# Designing an antibody Fv against an IS3/IS911 family transposase

The target is an IS3/IS911 family transposase from Enterococcaceae, possibly just one domain of the protein. The binding site lies in the N-terminal half of the sequence, on helical surfaces and a short loop.

Target sequence: MTQRYNQETRELVLQLNEQGQSVPSLAREYGISEATIYNWKKEYTPDEETGKSQADLRQMEKEMHRLRQENDILKKAITIFTKE

Starting Fv: VH: DVQLQESGPSLVKPSQTLSLTCSVTGDSFSSDSWSWIRKFPGNRLEYMGFVSYNGSTYYNPSLKSRISITRDTSKNQYYLDLNSVTTEDTATYYCANLRLDYWGQGTLVTVSA VL: DIVLTQSPATLSVTPGNSVSLSCRASQSISKNLHWYQQKSHESPRLLIKYTSELQSGIPSRFSGSGSGTDFTLSINSVETEDFGMYFCQQDKFNPFTFGGGTKLEIK

Co-folded model of the target and the binder:
Amino acid sequence: MTQRYNQETRELVLQLNEQGQSVPSLAREYGISEATIYNWKKEYTPDEETGKSQADLRQMEKEMHRLRQENDILKKAITIFTKE
Amino acid sequence: DVQLQESGPSLVKPSQTLSLTCSVTGDSFSSDSWSWIRKFPGNRLEYMGFVSYNGSTYYNPSLKSRISITRDTSKNQYYLDLNSVTTEDTATYYCANLRLDYWGQGTLVTVSA
Amino acid sequence: DIVLTQSPATLSVTPGNSVSLSCRASQSISKNLHWYQQKSHESPRLLIKYTSELQSGIPSRFSGSGSGTDFTLSINSVETEDFGMYFCQQDKFNPFTFGGGTKLEIK
């Protein structure tokens, strides 16, 4: 409830930091804690090898979970159907 | 208030690794970010880098891949390792917080054969 | 890297007189310019943050002004304890950079 940021603000701040602006400067300019910016960097910076961020991995895990649930529902439906 | 104190060898041979420790007292170490700065003969100051409260690091590109800054929150210490030193790395080394409002006393490190 | 150019390199002054020290940045750093004093055998001491914010415990004879690329540290009625080195430092862009310093010495 205390945060007023959105995805656009986060993306802008991280882009400016990647381009060379310091975290203390961005924190002061945008009224965002340095801790929040460092947490954003950790969560949204792509891994050099995979190209995926922690946020990307969480989204992929969420989608995998959804697909597993759908597969389980289909398996149960097949079982019911084959019992006649 | 925060107090910082550098420690380590005062003489290092060329090609070796310069290793320094900063001990931090007076505030929560784990909730802050910590820097290394050095002052060369002739009064030139160079910001070397920092380790953040969550372990992320930033290193001055001028040091390339020679620098490593690490921390140990259980000891309230953070460390500088500078690899493959030359006489050009002779300087007074300071630890400080990220905002550079608290500084250690500084320690002179001479790189000489 | 942002280059901070301090002038003059050396400033000789008789105690009681006022002085101004210049710091110029190679590109705009907004107000992200800070001033430090360093006396012999001491660590740097923060005087002014963000161009003009005088730090606690720093005498009011120190003041700062400027914006963008041109910044000034002013010392009104210099006292004998003010002699030493003065550095400007920017933190808008990584890496943080320092000026080359101005030595304030007795005339």

Heavy and light chain residues carry the prefixes H: and L:, and target residues have none. Numbering is sequential along each chain and follows no antibody scheme. All structures, and the effect of every sequence change, come from computational prediction and are not measured. Each mutant is compared with the parent sequence, meaning the best design up to that point.

## 1. H:R99→N

Following H:R99→N, predicted affinity for the target is roughly maintained. The CDR-H3 arginine forms a salt bridge with E34, whereas the shorter, neutral asparagine only grazes P24 and E34. The bridge appears dispensable in this background, but nothing is gained and the parent sequence stays.

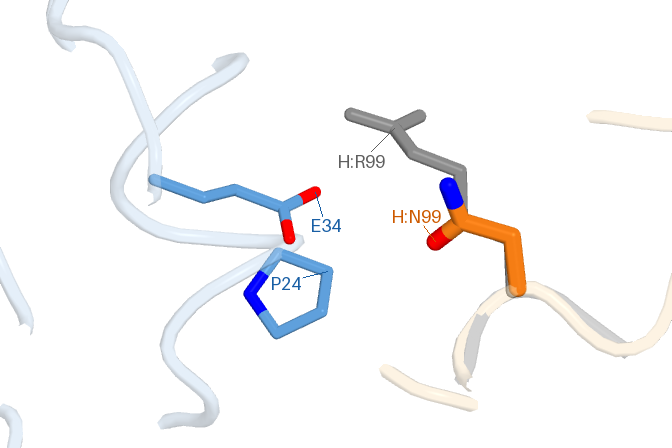
H:R99→N beside P24 and E34, with the old side chain gray, the new one orange and target residues blue, as in all close-ups. The close-ups each come from a single predicted structure, whose polar contacts are dashed; the text counts only contacts that most of the models share.

## 2. H:R99→D, L:E53→T, L:N94→Y

The short version for H:R99→D with L:E53→T and L:N94→Y: likely much worse binding, and the mutant is dropped. In the parent sequence, H:R99 pairs with E34 and L:E53 in CDR-L2 pairs with R28. L:N94 in CDR-L3 rests against S22 and shares a backbone hydrogen bond with G20.

The mutant cannot be placed reliably on the target. Removing two salt bridges and bringing an acid near E34 could explain this, as could the bulky tyrosine, but the effects cannot be separated.

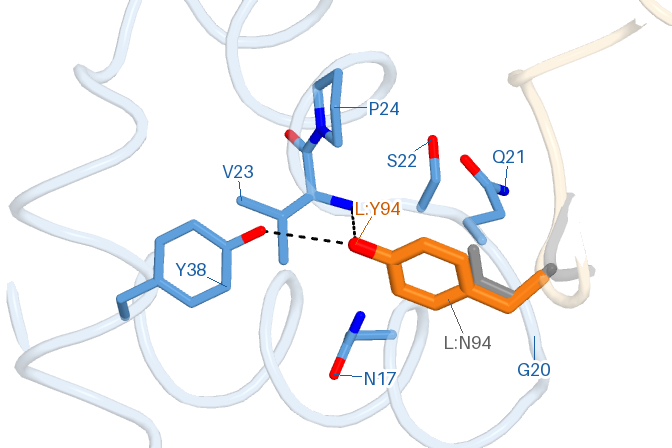
L:N94→Y with N17, the G20 to P24 stretch and Y38.

## 3. H:S52→V, H:N54→W, L:D91→Q

Following H:S52→V, H:N54→W and L:D91→Q, the modelled complex is far less stable, so none is retained. In CDR-H2, H:S52 lies against Y38 and H:N54 hydrogen-bonds to that residue's backbone. In CDR-L3, the backbone of L:D91 bonds to S22. All three replacements add bulk, so crowding is a reasonable guess, although no trustworthy pose emerges to show where.

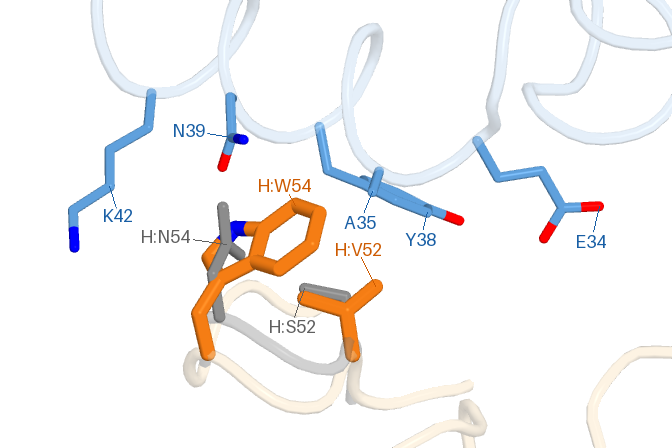
H:N54→W and H:S52→V overlaid on the parent pose, with E34, A35, Y38, N39 and K42.

## 4. L:K92→S

Curator note: with L:K92→S in place, the binder is predicted to bind the target much worse, and the lysine stays. This CDR-L3 residue makes a backbone-to-backbone hydrogen bond with S22 and a salt bridge with E29. Serine could keep the first but lacks the reach and charge for the second. That loss may contribute, though the mutant's placement is too uncertain to confirm it.

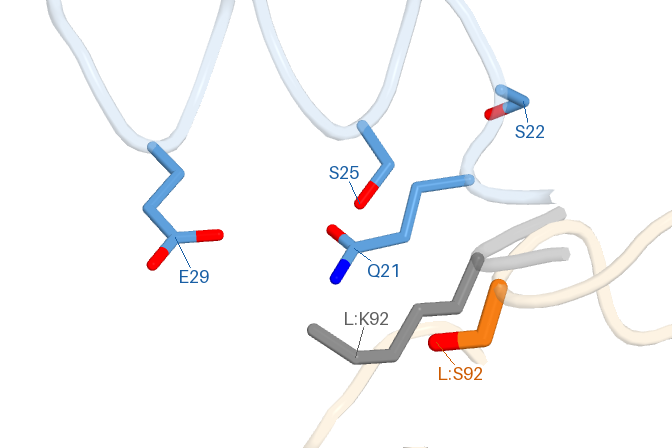
L:K92→S overlaid on the parent pose, with Q21, S22, S25 and E29.

## 5. H:Y53→K, L:K92→R, L:F93→N

The combination of H:Y53→K, L:K92→R and L:F93→N, when placed in the parent sequence, shifts predicted binding unfavorably and is discarded. H:Y53 in CDR-H2 touches A35 and Y38 and hydrogen-bonds to N39 and the A35 backbone, while L:F93 in CDR-L3 leans on Q21.

Arginine preserves the positive charge near E29, but two aromatic rings are removed at the same time. With no dependable pose for the mutant, the loss cannot be assigned to any one replacement.

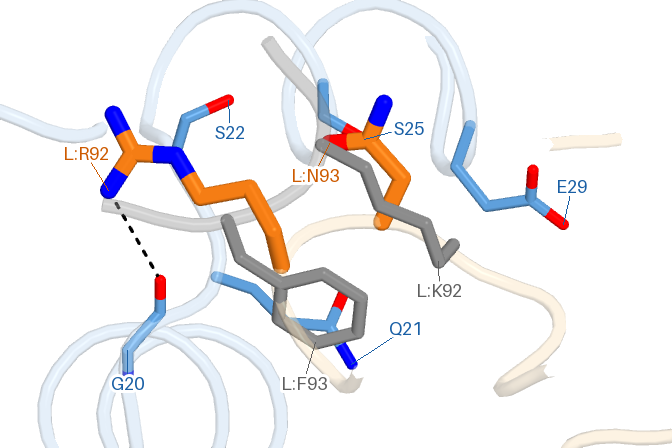
L:K92→R and L:F93→N with G20, Q21, S22, S25 and E29.

## 6. L:N32→H

Following L:N32→H, predicted affinity decreases sharply, and the parent sequence is unchanged. The CDR-L1 asparagine hydrogen-bonds to S25. Histidine can form hydrogen bonds too, but its larger, rigid ring may not fit the same space. The mutant has no well-defined binding position against which to check this.

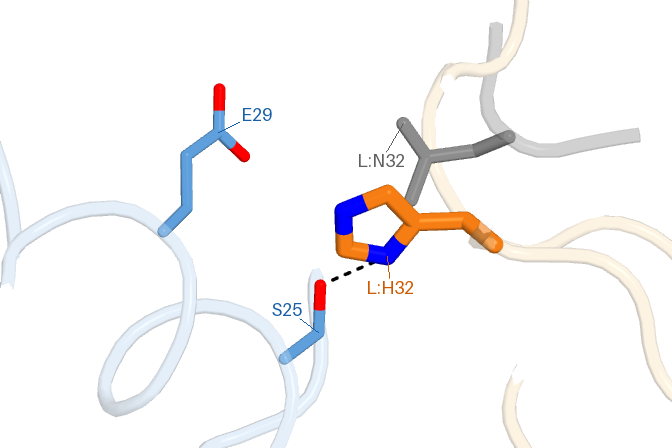
L:N32→H with S25 and E29.

## 7. L:N94→E

The short version for L:N94→E: likely better binding, and this mutant becomes the parent sequence. Glutamate keeps both of asparagine's interactions, the backbone hydrogen bond with G20 and the contact with S22. The contacts therefore do not explain the gain. The added negative charge may help, but no new salt bridge appears.

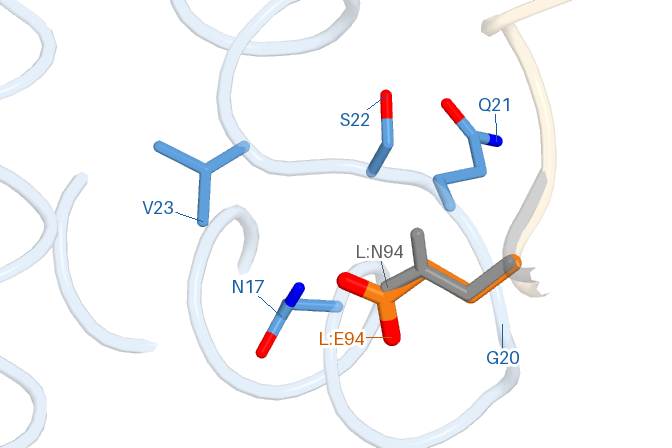
L:N94→E with N17, G20, Q21, S22 and V23.

## 8. H:L98→Y

Following H:L98→Y, the complex is predicted to be less stable, so leucine is kept. In the current parent sequence, this CDR-H3 residue nestles against P24 and Y38. Tyrosine retains both contacts and adds a hydrogen bond to Y38. An extra bond is thus no guarantee of improvement, and this patch may simply suit a smaller, nonpolar side chain.

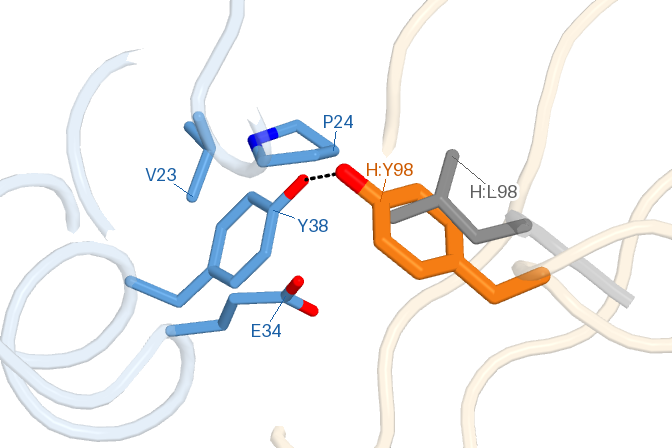
H:L98→Y with V23, P24, E34 and Y38.

## 9. H:R99→N

Curator note: with H:R99→N in place, now alongside L:E94, the binder is expected to bind worse, and the replacement is not adopted. As in mutant 1, the salt bridge with E34 gives way to glancing contact with P24 and E34. The same local change is neutral there and costly here. Its effect seems to depend on the background, for reasons these contacts do not reveal.

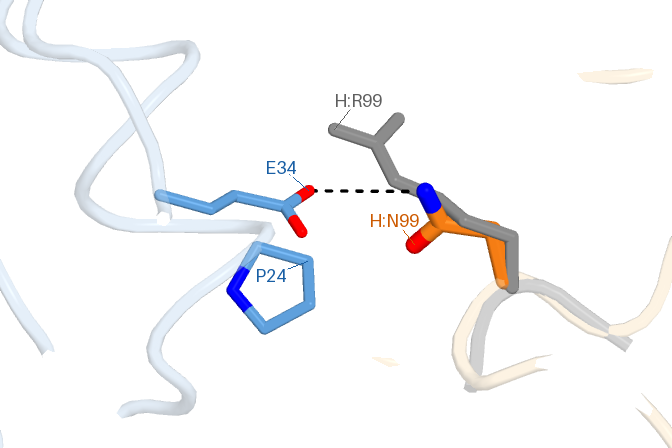
H:R99→N with P24 and E34.

## 10. H:S52→R

H:S52→R, when placed in the parent sequence, shifts predicted binding very unfavorably and is set aside. Serine sits directly against Y38, whereas the arginine mutant has no reliable bound arrangement. A long, charged side chain probably finds too little room here, consistent with mutant 3, which also enlarges this residue.

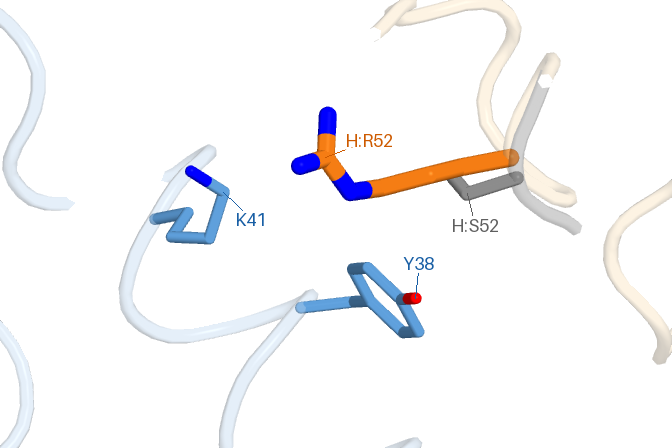
H:S52→R overlaid on the parent pose, with Y38 and K41.

## 11. H:S56→L

Following H:S56→L, predicted affinity increases, and leucine enters the parent sequence. Serine at this CDR-H2 position scarcely reaches K42, while leucine lies against both K41 and K42. Lysine has a long hydrocarbon stem beneath its charged tip, and covering those stems with a nonpolar side chain plausibly accounts for the gain.

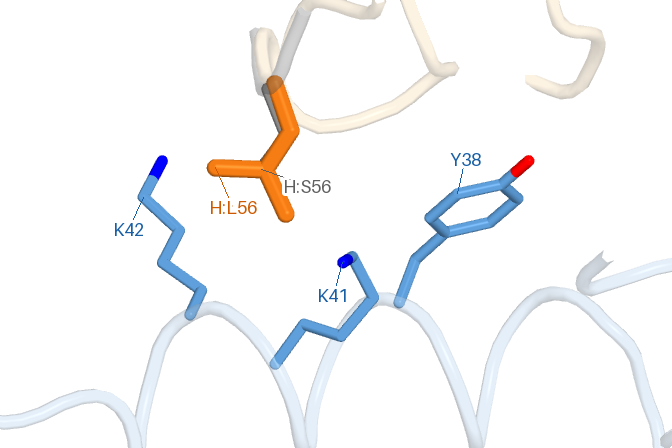
H:S56→L with Y38, K41 and K42.

## 12. H:N54→L

The short version for H:N54→L: likely much worse binding, so asparagine remains. In the current parent sequence it contacts Y38 and K42, hydrogen-bonds to N39 and the Y38 backbone, and bonds to K42 through its own backbone. Leucine is similar in size but has no side-chain donor or acceptor, and the mutant does not settle convincingly on the target. The polar amide appears to matter, which also fits the tryptophan in mutant 3.

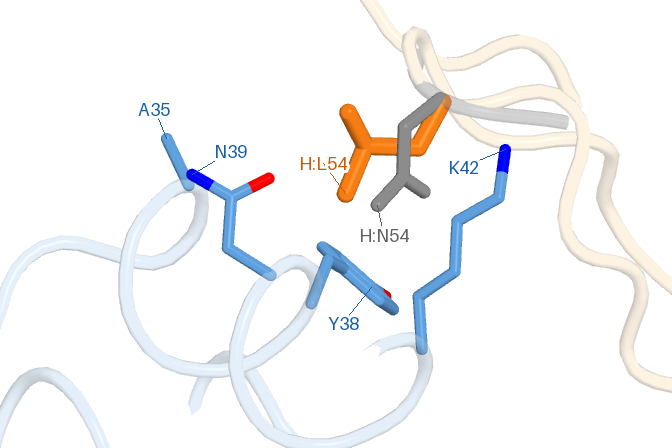
H:N54→L overlaid on the parent pose, with A35, Y38, N39 and K42.

## 13. H:S52→P

Following H:S52→P, the modelled complex is much less stable, and proline is not carried forward. It still touches Y38, but neighboring H:Y53 loses its contact with Y38 and its hydrogen bond to the A35 backbone. The salt bridge between L:K92 and E29, absent from the current parent's model, reappears without rescuing the result. Proline is bulkier than serine and restricts the backbone, so it may distort CDR-H2.

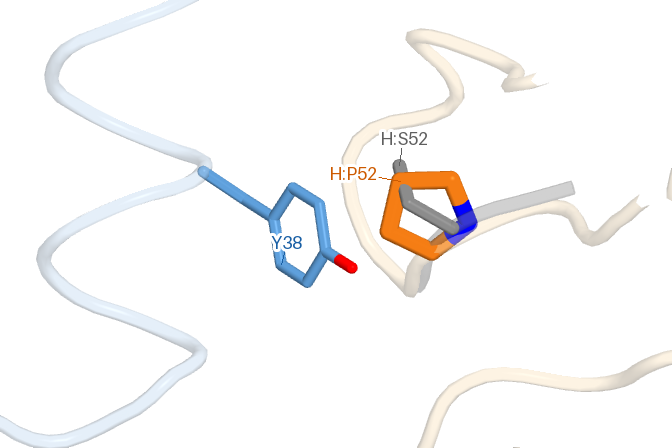
H:S52→P with Y38.

## 14. H:Y53→D

Curator note: with H:Y53→D in place, the binder is predicted to bind about the same, and the parent sequence stands. Aspartate gives up tyrosine's hydrogen bonds to A35 and N39 and only brushes A35 and Y38. The tyrosine seems to contribute less than its contacts suggest. Their loss is therefore unlikely to be the whole explanation for mutant 13.

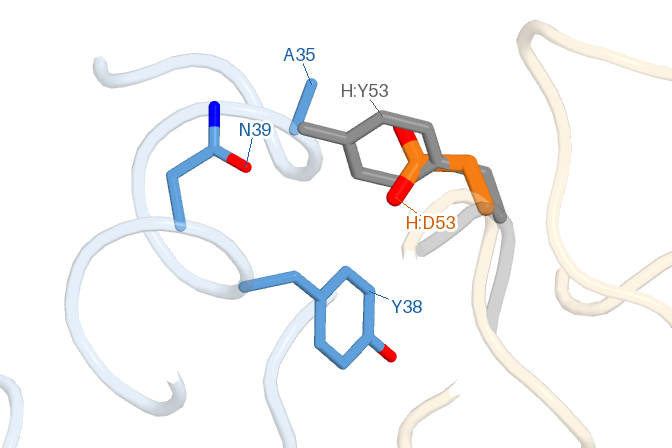
H:Y53→D with A35, Y38 and N39.

## 15. L:D91→H

L:D91→H, when placed in the parent sequence, shifts predicted binding strongly for the worse and is rejected. Aspartate bonds to S22 through its backbone, which histidine could do in principle, yet the mutant's position on the target is unresolved. The small acidic side chain may support the shape of CDR-L3 or leave room for the target. Either reading is compatible with the glutamine in mutant 3.

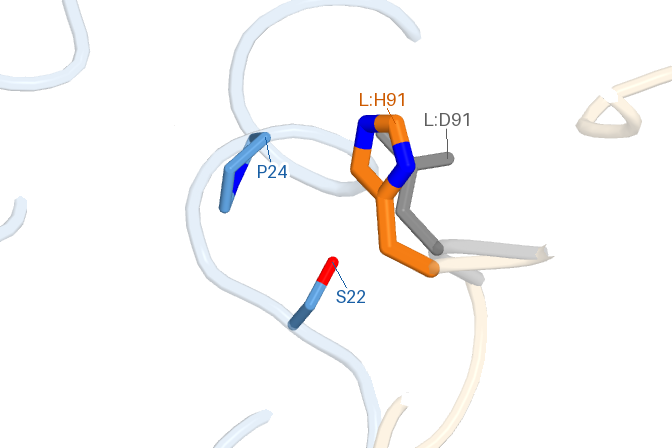
L:D91→H overlaid on the parent pose, with S22 and P24.

## 16. H:S52→T, H:L56→E, L:F96→Y

Following H:S52→T, H:L56→E and L:F96→Y, predicted affinity decreases greatly, and all three are left behind. Threonine still meets Y38. Glutamate still lies against K41 and K42 but forms no salt bridge with either. In CDR-L3, L:F96 touches S22 and P24, whereas tyrosine keeps only S22. H:L98 also loses P24, while L:K92 regains its bridge with E29.

Poorer coverage of P24 is a plausible cause, but so are extra bulk at H:52 and the loss of leucine at H:56.

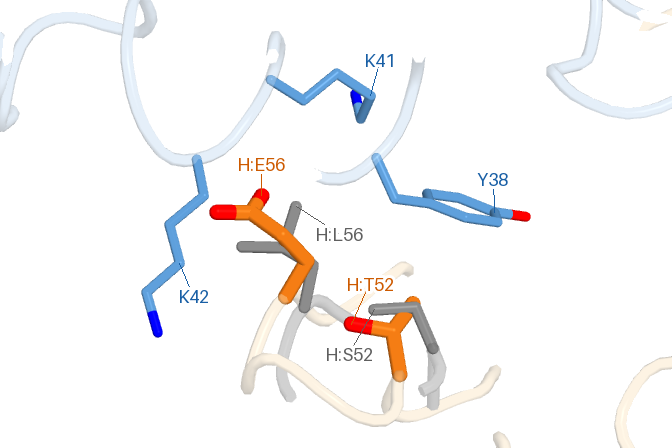
H:L56→E and H:S52→T with Y38, K41 and K42.

## 17. H:Y53→D, H:R99→H, L:E94→D

The short version for H:Y53→D with H:R99→H and L:E94→D: likely better binding, and all three are kept. Histidine trades the salt bridge with E34 for a hydrogen bond and fits against both P24 and E34. L:D94 preserves the G20 backbone bond and the S22 contact, while H:D53 again only skims A35 and Y38. Elsewhere, H:L98 loses contact with Y38, and L:F96 with S22.

H:Y53→D is neutral alone, which points toward the other two replacements or the combination. Histidine's new contacts are suggestive, but no mutant isolates them.

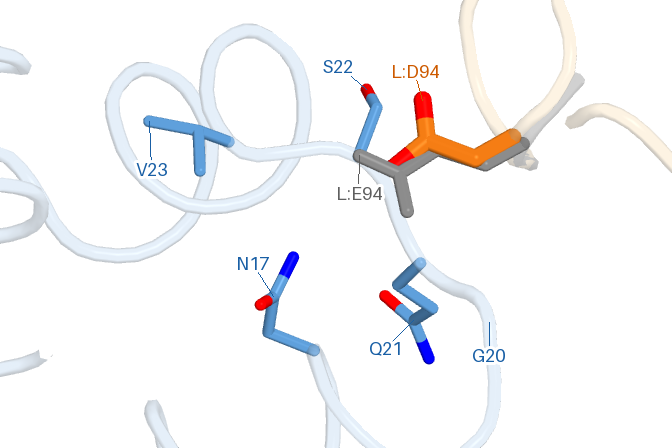
L:E94→D with N17, G20, Q21, S22 and V23.

## The resulting design

Mutant 17 is the best design overall, differing from the start by H:Y53→D, H:S56→L, H:R99→H and L:N94→D. Its predicted binding is far better than that of the starting Fv, although the modelled interface is only moderately certain.

Final sequence: VH: DVQLQESGPSLVKPSQTLSLTCSVTGDSFSSDSWSWIRKFPGNRLEYMGFVSDNGLTYYNPSLKSRISITRDTSKNQYYLDLNSVTTEDTATYYCANLHLDYWGQGTLVTVSA VL: DIVLTQSPATLSVTPGNSVSLSCRASQSISKNLHWYQQKSHESPRLLIKYTSELQSGIPSRFSGSGSGTDFTLSINSVETEDFGMYFCQQDKFDPFTFGGGTKLEIK

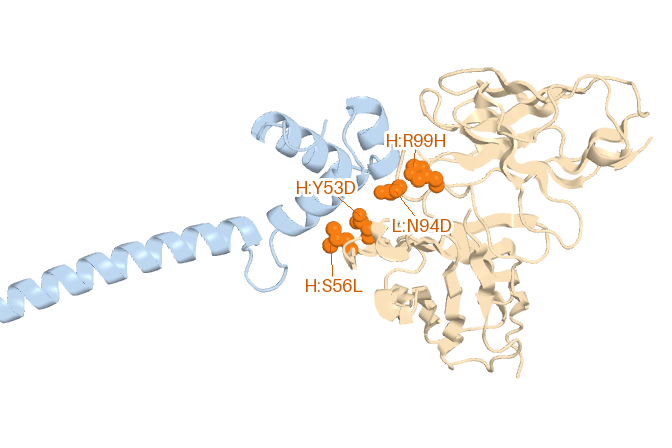
The whole final complex, with the target pale blue, the binder pale orange and side chains that differ from the start as orange spheres.

## What this target wants from a binder

Around Y38, N39, K41 and K42, the predictions favor a CDR-H2 with a small serine at H:52, a hydrogen-bonding asparagine at H:54 and a nonpolar leucine at H:56, with H:F50 also against Y38. H:53 accepts either tyrosine or aspartate. Near P24, they favor leucine at H:98, and the best design adds L:F96 and a histidine at H:99 that also bonds to E34.

The G20 to S22 loop is held largely by backbone hydrogen bonds from CDR-L3. Here the predictions favor aspartate at L:91, lysine at L:92 and an acidic residue at L:94, with L:F93 against Q21. L:Y50 and L:E53 engage R28, though neither is tested alone.

The predictions argue against larger or more rigid residues at H:52, loss of the amide at H:54, tyrosine at H:98, histidine at L:32 or L:91, and serine at L:92. The side chains at L:32 and L:92 appear worth keeping even though their bonds to S25 and E29 are absent from the final model.